# Reading side-chain replacements in a minibinder against a Minwuia S4 domain protein

Target, an RNA-binding S4 domain-containing protein from Minwuia (possibly a single domain of it): MTESAIRIDLWLWYARLFKSRSLAAKAVKGTRFRINKRVVTKPSQTIRPGDVLTFPRGDDVCVIEVVQIGARRGPTSEARGLYRDLAAHDAG

Starting design, a 77-residue minibinder with three helices: GEEEEEEEEELEEFLQFGFSNKEYMAHYKRRAKKIIKKLKKTSKNSPKYHRYMRRLKRIKIFLEDLEEEEREKKEEQ

Here is the predicted structure of the unmutated complex.
């Protein structure tokens, strides 16, 4: 019920989608990063469970749904629990 | 398991920051063509085929989003 929200750059780092928060912030600013089909450029933009993120990541593209906001950058298994890959069963 | 993470910066040149929509479209259209060529050489029964198909699907979603954005800009003229 609570309306948890988190900065997108921090969450991307928690989710291990980027190796540093700085790199996550750069990606948000510079790669046509989308939340729910809307382009965002502010790394401080907040997200909530249920939001859908679409963004380039290397030679690939990520299409994921936020499941949890998390509390820390934990191990890989915890990080994978923060989102659901909408285009594939496994992230790899 | 080990909780190893790479704190080291990945090379930013892997990420094409600052591209325009048209530049992203060109880049990912080229990547999509390469994946389609790989699919033609890959057995439909192999796990690699399914990974290529999902990668292609994600790229297609991103391309459609970019194309829609360009169309909306033109309609606002």
């Amino acid at each position: 019920m609570t309306e948890s929200a988190i900065r997108i750059d921090l969450w991307l780092w928690y989710a291990r989608l980027f190796k540093s928060r700085s790199l996550a912030a750069k990606a948000v600013k510079g790669t046509r990063f989308r939340i729910n089909k809307r382009v965002v450029t502010k790394p401080s933009q907040t997200i909530r469970p249920g939001d859908v993120l679409t963004f380039p990541r290397g030679d690939d593209v990520c299409v994921i749904e936020v499941v949890q906001i998390g509390a820390r950058r934990g191990p890989t298994s915890e990080a994978r629990g923060l989102y659901r890959d909408l285009a594939a069963h496994d992230a790899g | 398991g080990e909780e190893e993470e790479e704190e080291e910066e990945e090379l930013e040149e892997f990420l094409q920051f600052g591209f325009s929509n048209k530049e992203y479209m060109a880049h990912y259209k080229r990547r999509a063509k390469k994946i389609i060529k790989k699919l033609k050489k890959t057995s439909k029964n192999s796990p690699k085929y399914h990974r290529y198909m999902r990668r292609l699907k994600r790229i297609k979603i991103f391309l459609e989003d970019l194309e829609e954005e360009e169309r909306e800009k033109k309609e606002e003229q």

The site centered on the target's Pro56, Val61 and Val63, with basic Arg32 and Arg34 to one side and acidic Asp59, Asp60 and Asp85 to the other. Binder helices 2 and 3 covered this surface, while the loop after helix 1 reached the target's Leu23 to Thr31. All structures and binding outcomes here came from computation rather than experiment. Each candidate was built on, and compared with, the working design, meaning the best one up to that point.

## 1. Position 16

Our calculations indicated that p.Gln16Leu was about neutral toward complex formation. In binder helix 1, glutamine had only grazed the target's Gly30, whereas leucine packed against target Gly58. Elsewhere, binder Lys57 met target Asp90. These added contacts brought no clear benefit, and the starting design stayed.

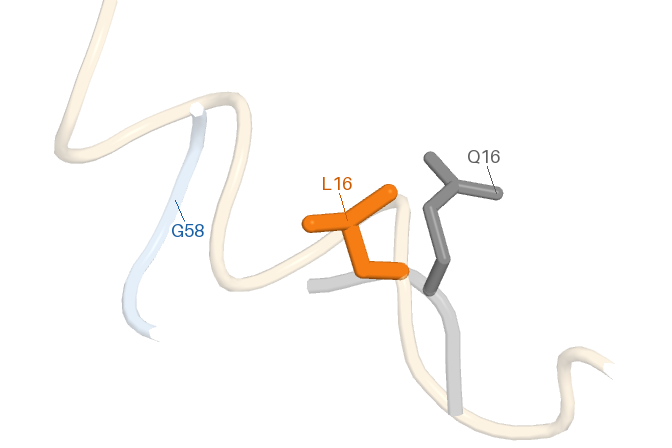
The p.Gln16Leu replacement beside target Gly58, with the old side chain gray, the new one orange and the target's residues blue. The close-ups each come from a single predicted structure, whose polar contacts are dashed; the text goes by what most predictions agree on, which may be fewer bonds.

## 2. Positions 3, 66 and 69

The p.Glu3Lys/p.Leu66Phe/p.Glu69Asn variant was predicted to be less able to bind, and was dropped. It had no reliable placement on the target. Binder Glu3 had made no steady contact and Leu66 very little, but Glu69 in helix 3 had formed salt bridges with target Arg32 and Arg34. Losing that charge was a plausible cause, though not an isolated one.

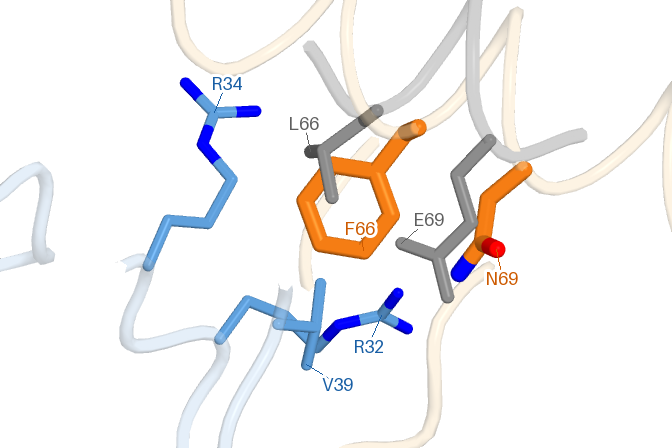
The p.Glu69Asn and p.Leu66Phe replacements with target Arg32, Arg34 and Val39.

## 3. Position 66

With p.Leu66Thr, binding was expected to increase. Leucine in binder helix 3 had merely brushed target Arg32 and Arg34, while threonine hydrogen-bonded to Arg34. A small hydroxyl-bearing side chain probably suited this charged edge better than a loosely placed hydrocarbon. Binder Arg31 also gained a salt bridge with target Asp60. This candidate became the working design.

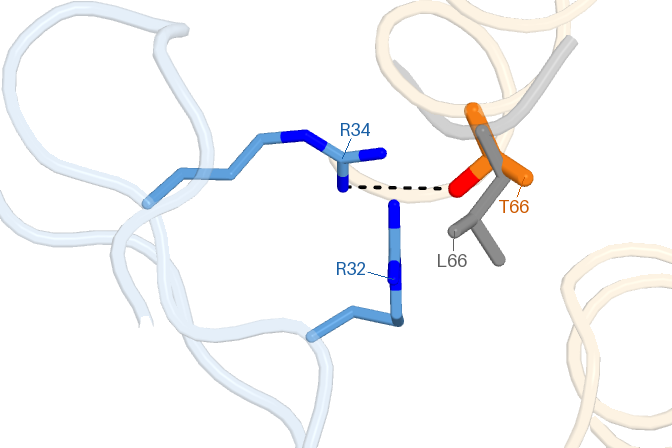
The p.Leu66Thr replacement with target Arg32 and Arg34.

## 4. Positions 55, 59 and 66

In our computational screen, p.Arg55His/p.Ile59Met/p.Thr66Asp was predicted to weaken binding greatly. No dependable complex emerged, and it was discarded. These helix 3 replacements removed binder Arg55, which had paired with target Asp60, and Thr66, which had bonded to target Arg34. Binder Ile59 had had little target contact. Aspartate near arginine looked reasonable on paper, but its own effect could not be separated.

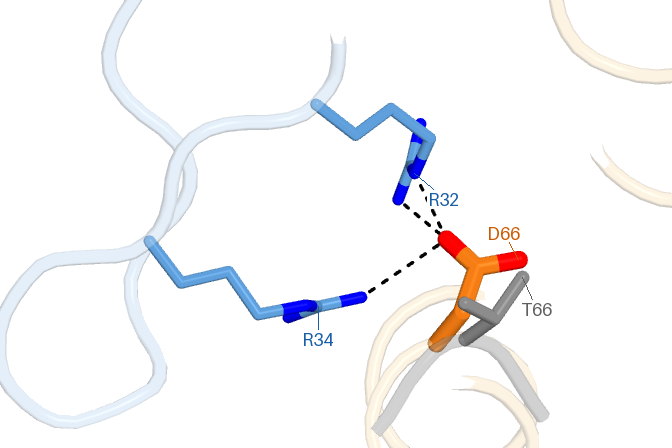
The p.Thr66Asp replacement with target Arg32 and Arg34.

## 5. Position 31

Under p.Arg31Phe, the modelled interface became weaker. Arginine in binder helix 2 had packed on target Asp59, hydrogen-bonded to its backbone and formed a salt bridge with target Asp60. Phenylalanine kept only the packing. Although binder Arg58 picked up a salt bridge with Asp60, this acidic loop seemed to prefer a positive hydrogen-bond donor at position 31, so arginine stayed.

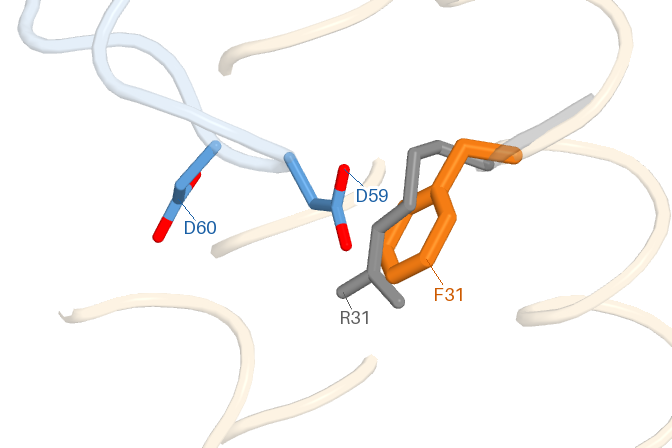
The p.Arg31Phe replacement with target Asp59 and Asp60.

## 6. Position 24

Our calculations indicated that p.Tyr24Arg strongly disfavored complex formation. Tyrosine in binder helix 2 had lain against target Thr31, Arg32 and Pro56, and the variant could not be placed with confidence. Arginine presumably gave up the ring's broad packing surface while bringing positive charge close to target Arg32. Tyrosine was retained.

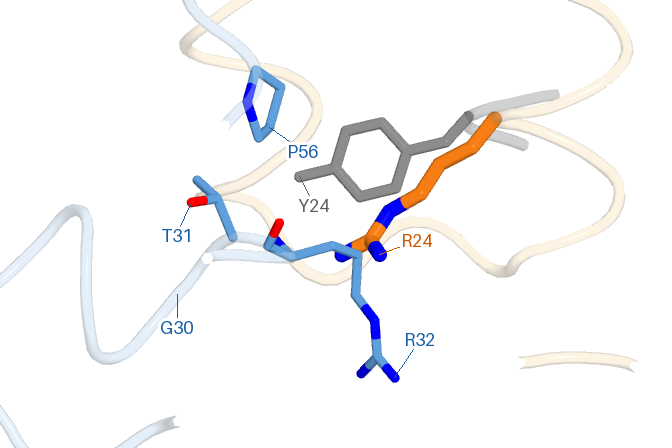
The p.Tyr24Arg variant laid onto the earlier design's pose, with target Gly30, Thr31, Arg32 and Pro56.

## 7. Positions 11, 17 and 27

The p.Leu11Ile/p.Phe17Leu/p.His27Ala variant was predicted to be far less able to bind and was set aside, with no trustworthy pose. Binder Leu11 and His27 had scarcely reached the target, whereas Phe17, in the loop after helix 1, had packed on target Lys26, Ala27, Gly30 and Thr31. That made the lost ring the leading suspect, without clearing the other replacements.

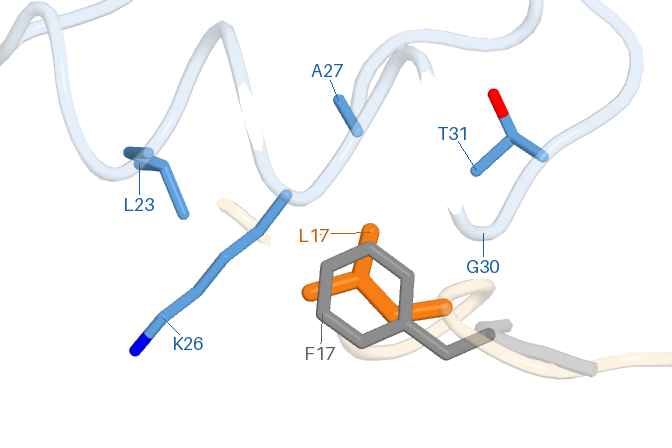
The p.Phe17Leu replacement with target Leu23, Lys26, Ala27, Gly30 and Thr31.

## 8. Positions 17, 24 and 55

With p.Phe17Leu/p.Tyr24Trp/p.Arg55Asn, binding was expected to fall sharply, and the working design stood. The variant's position on the target was uncertain. It altered the binder's Phe17 packing, its Tyr24 packing and its Arg55 salt bridge to target Asp60 together. Tryptophan might have been too bulky beside target Pro56, but this candidate could not establish that.

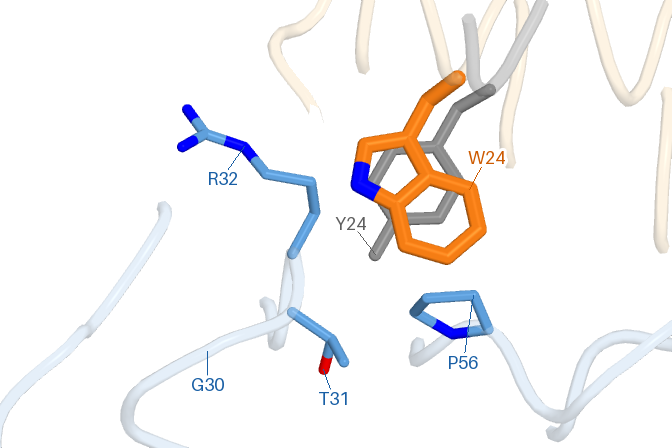
The p.Tyr24Trp replacement with target Gly30, Thr31, Arg32 and Pro56.

## 9. Positions 21, 57 and 62

Our screen predicted that p.Asn21His/p.Lys57Asn/p.Phe62Ile would weaken binding severely. It gave no credible arrangement and was not kept. Binder Asn21 had hydrogen-bonded to target Arg32, Phe62 had covered target Arg32, Pro56 and Val61, and Lys57 had been peripheral. The smaller, branched isoleucine may have underfilled that central patch, although the change at position 21 could also have mattered.

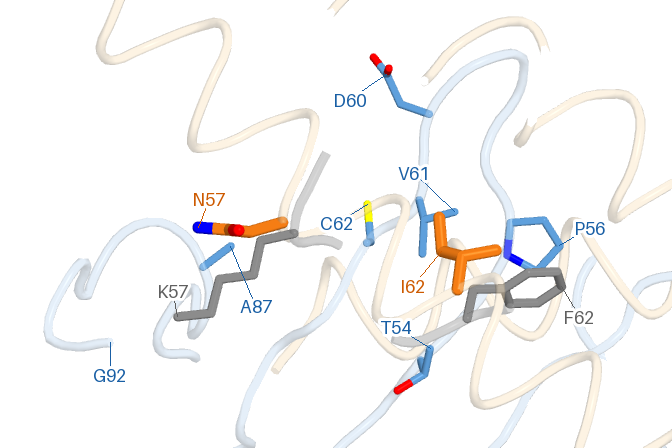
The p.Phe62Ile and p.Lys57Asn replacements laid onto the earlier design's pose, with target residues including Thr54, Pro56, Val61 and Ala87.

## 10. Position 69

Under p.Glu69Asp, the computed interface became weaker, so glutamate stayed. Aspartate in binder helix 3 kept both salt bridges to target Arg32 and Arg34, and binder Glu12 and Leu15 even gained packing on target Lys19 and Phe18, respectively. The contacts did not explain the decline. Aspartate's shorter reach or lower helix propensity might have contributed.

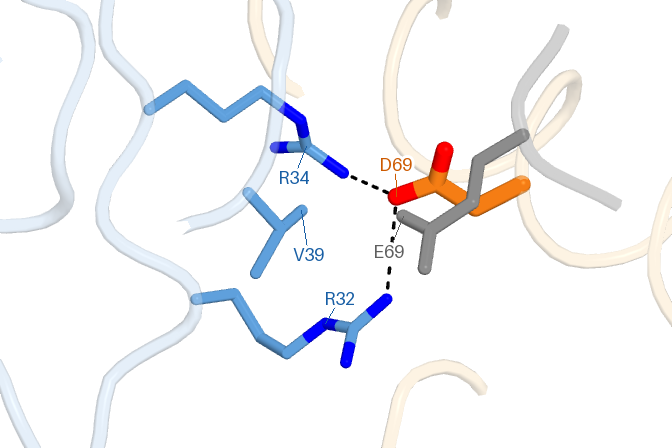
The p.Glu69Asp replacement with target Arg32, Arg34 and Val39.

## 11. Position 20

Our calculations indicated that p.Ser20Thr was roughly neutral toward complex formation. Neither side chain made steady target contact from this binder loop position, so the extra methyl group apparently had little to act on. Serine was kept.

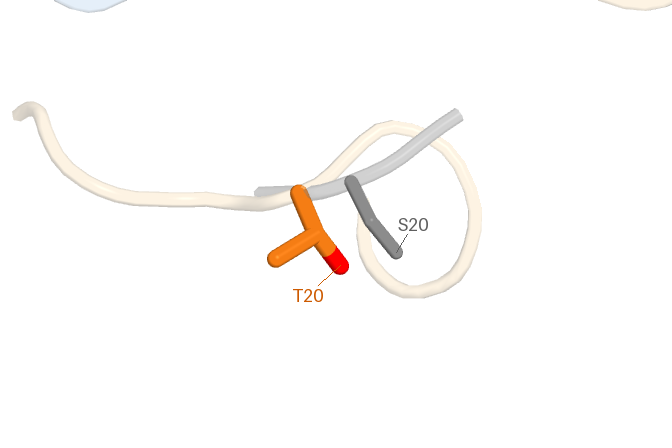
The p.Ser20Thr replacement, with no target residue close enough to be drawn.

## 12. Position 24

The p.Tyr24His variant was predicted to be much less able to bind, and tyrosine stayed. No reliable pose showed what became of the packing on target Thr31, Arg32 and Pro56. Histidine preserved a ring, but a smaller, more polar one. Together with the arginine result, this suggested that tyrosine's particular size and surface mattered.

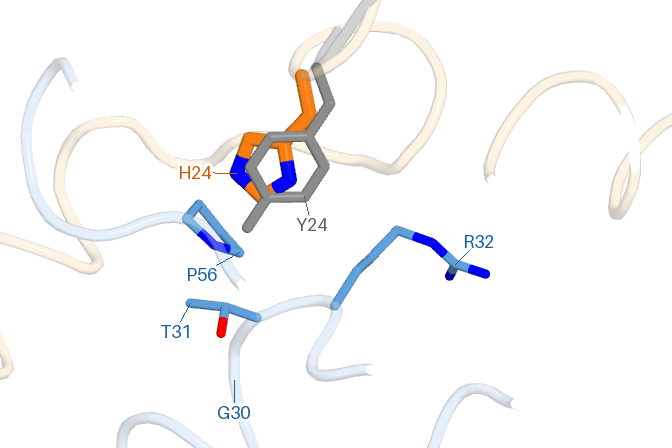
The p.Tyr24His replacement with target Gly30, Thr31, Arg32 and Pro56.

## 13. Positions 12, 13 and 65

With p.Glu12Trp/p.Glu13Ile/p.Asp65Leu, binding was expected to increase greatly, and this became the working design. Neither glutamate in binder helix 1 had made steady contact. Now Trp12 packed on target Phe18, Pro56, Arg57 and Gly58, and Ile13 on target Phe18, Leu23, Lys26 and Ala27. In helix 3, Asp65 had rested against target Arg34, while Leu65 also reached target Lys37 and Thr54.

The pose shifted. Binder Glu5 gained packing and a salt bridge with target Lys19, and binder Glu6 met target Leu23. Binder Phe17 left target Ala27 and Thr31, and binder Arg55 lost its salt bridge to target Asp60. Covering more nonpolar surface, including the hydrocarbon stems of lysine and arginine, probably outweighed those losses, though no single replacement could be credited.

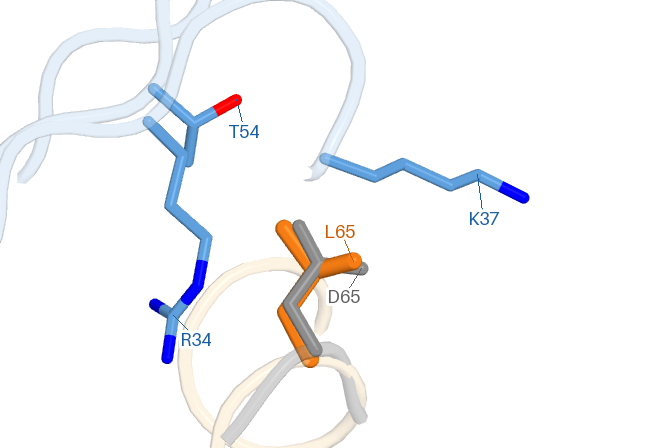
The p.Asp65Leu replacement with target Arg34, Lys37 and Thr54.

## 14. Positions 5, 20 and 69

In our screen, p.Glu5Ala/p.Ser20Thr/p.Glu69Asp was predicted to weaken binding markedly, and it was dropped. Binder Ala5 could not keep the salt bridge with target Lys19, and Asp69 lost those with target Arg32 and Arg34. Binder Thr20 only skimmed target Arg32. Losing charge pairs at both ends of the interface was a likely cause, despite binder Arg55 regaining target Asp60.

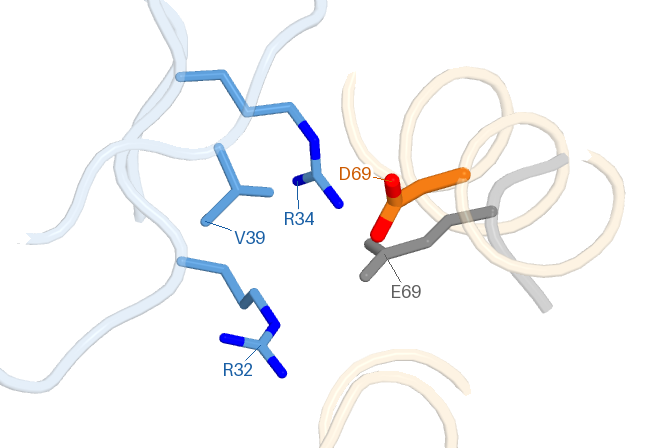
The p.Glu69Asp replacement with target Arg32, Arg34 and Val39.

## 15. Position 17

Under p.Phe17Leu alone, the modelled interface became weaker. The binder's phenylalanine had spanned target Lys26, Lys29 and Gly30, but leucine kept only Gly30. Binder Glu6 also lost target Leu23, while binder Arg55 recovered its salt bridge. The broad ring seemed better suited to lying along the lysine stems, and it was retained.

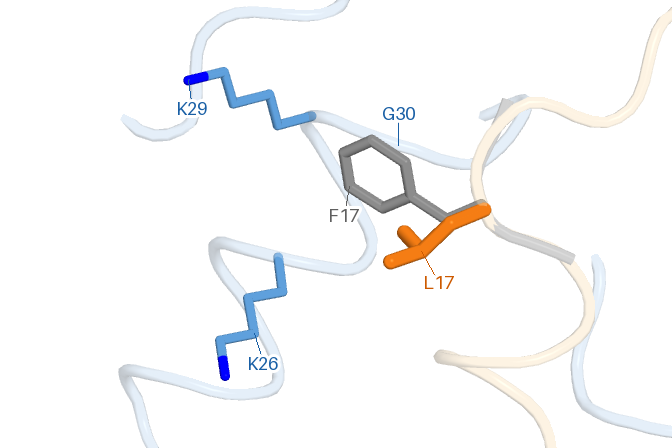
The p.Phe17Leu replacement with target Lys26, Lys29 and Gly30.

## 16. Positions 3, 5 and 57

Our calculations indicated that p.Glu3Leu/p.Glu5Ala/p.Lys57Ile disfavored complex formation, so none was kept. Binder position 3 stayed out of contact, Ile57 lost lysine's faint contact with target Leu86, Ala87 and His89, and Ala5 gave up target Lys19. That lost salt bridge was the likeliest cause, and new hydrogen bonds from binder Tyr24 and His27 apparently did not compensate.

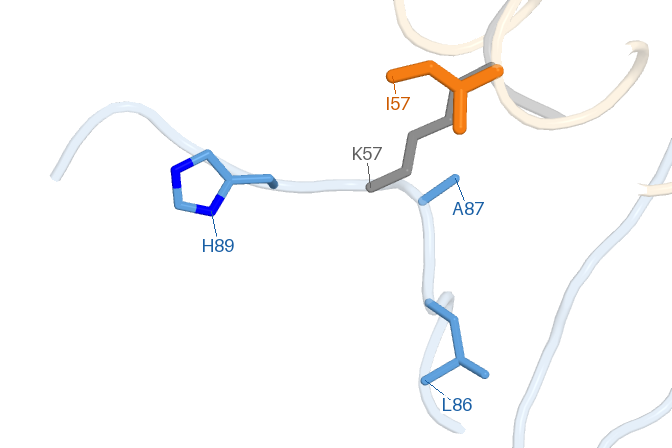
The p.Lys57Ile replacement with target Leu86, Ala87 and His89.

## 17. Positions 5, 21 and 65

The p.Glu5Ile/p.Asn21Glu/p.Leu65His variant was predicted to be far less able to bind and was discarded. Binder Glu21 turned a hydrogen bond with target Arg32 into a salt bridge, and His65 kept leucine's partners. However, Ile5 lost target Lys19, and binder Glu6 and Glu9 lost target Leu23, with Glu9 also leaving Lys19. Helix 1 seemed to have loosened, though the responsible replacement remained uncertain.

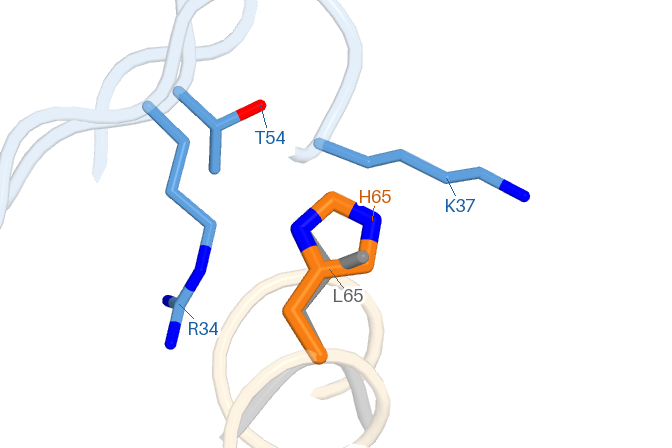
The p.Leu65His replacement with target Arg34, Lys37 and Thr54.

## 18. Position 19

With p.Phe19Ala, binding was expected to drop steeply, and phenylalanine stayed. Both side chains only brushed target Gly30, so direct contact did not explain the result. Yet binder Glu5 and Glu6 lost target Lys19, while binder His27 and Arg55 gained polar contacts with target Asp59 and Asp60. The ring may have braced the binder's own loop and held helix 1 in position.

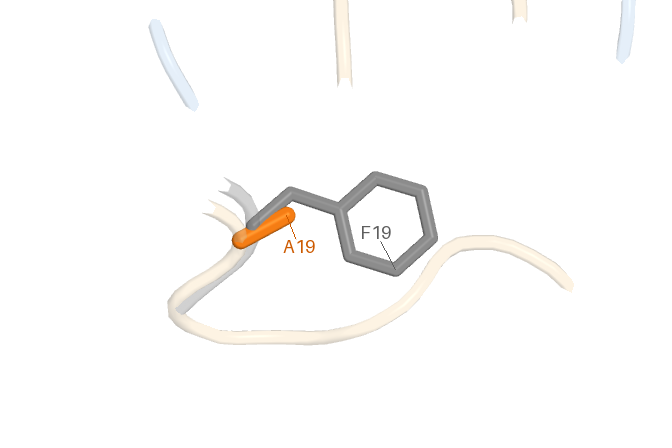
The p.Phe19Ala replacement, with no target residue close enough to be drawn.

## The resulting design

The best design overall was candidate 13, carrying p.Glu12Trp/p.Glu13Ile/p.Asp65Leu/p.Leu66Thr. It had a confidently modelled interface and far better predicted binding than the start.

Final sequence: GEEEEEEEEELWIFLQFGFSNKEYMAHYKRRAKKIIKKLKKTSKNSPKYHRYMRRLKRIKIFLELTEEEEREKKEEQ

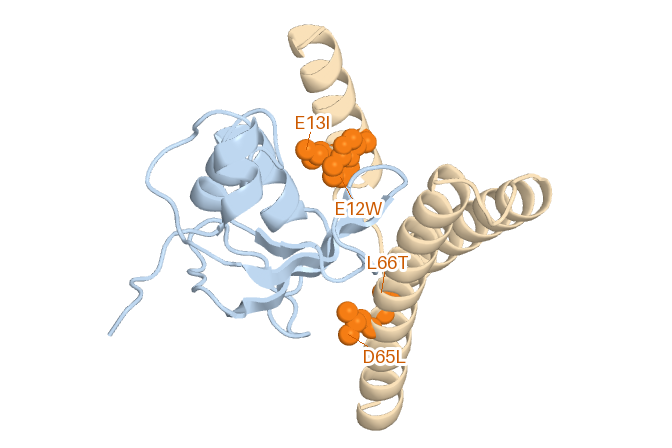
The whole final complex, with the target pale blue, the binder pale orange and the side chains that differ from the start as orange spheres.

## What this target wants from a binder

The predictions favored an aromatic center, with binder Tyr24, Tyr28 and Phe62 around target Pro56, and Phe17 along target Lys26 and Lys29. Single replacements supported Tyr24 and Phe17, while the case for Tyr28 and Phe62 rested mainly on their contacts. Nonpolar Trp12, Ile13 and Leu65 in the binder were favored as a set, the first two covering target Phe18 and its surroundings.

Around that center, the predictions favored complementary charges: binder Arg31 by target Asp59 and Asp60, binder Glu69 by target Arg32 and Arg34, and probably binder Glu5 by target Lys19, although Glu5 was never changed alone. Binder Arg58 also paired with target Asp85. Small, polar threonine was preferred to leucine at binder position 66, though its hydrogen bond was not evident in the final complex.

The predictions argued against arginine or histidine at binder position 24, leucine at 17, phenylalanine at 31 and even the conservative aspartate at 69. They also warned against trimming binder Phe19 to alanine, since a side chain that hardly met the target could still support those that did.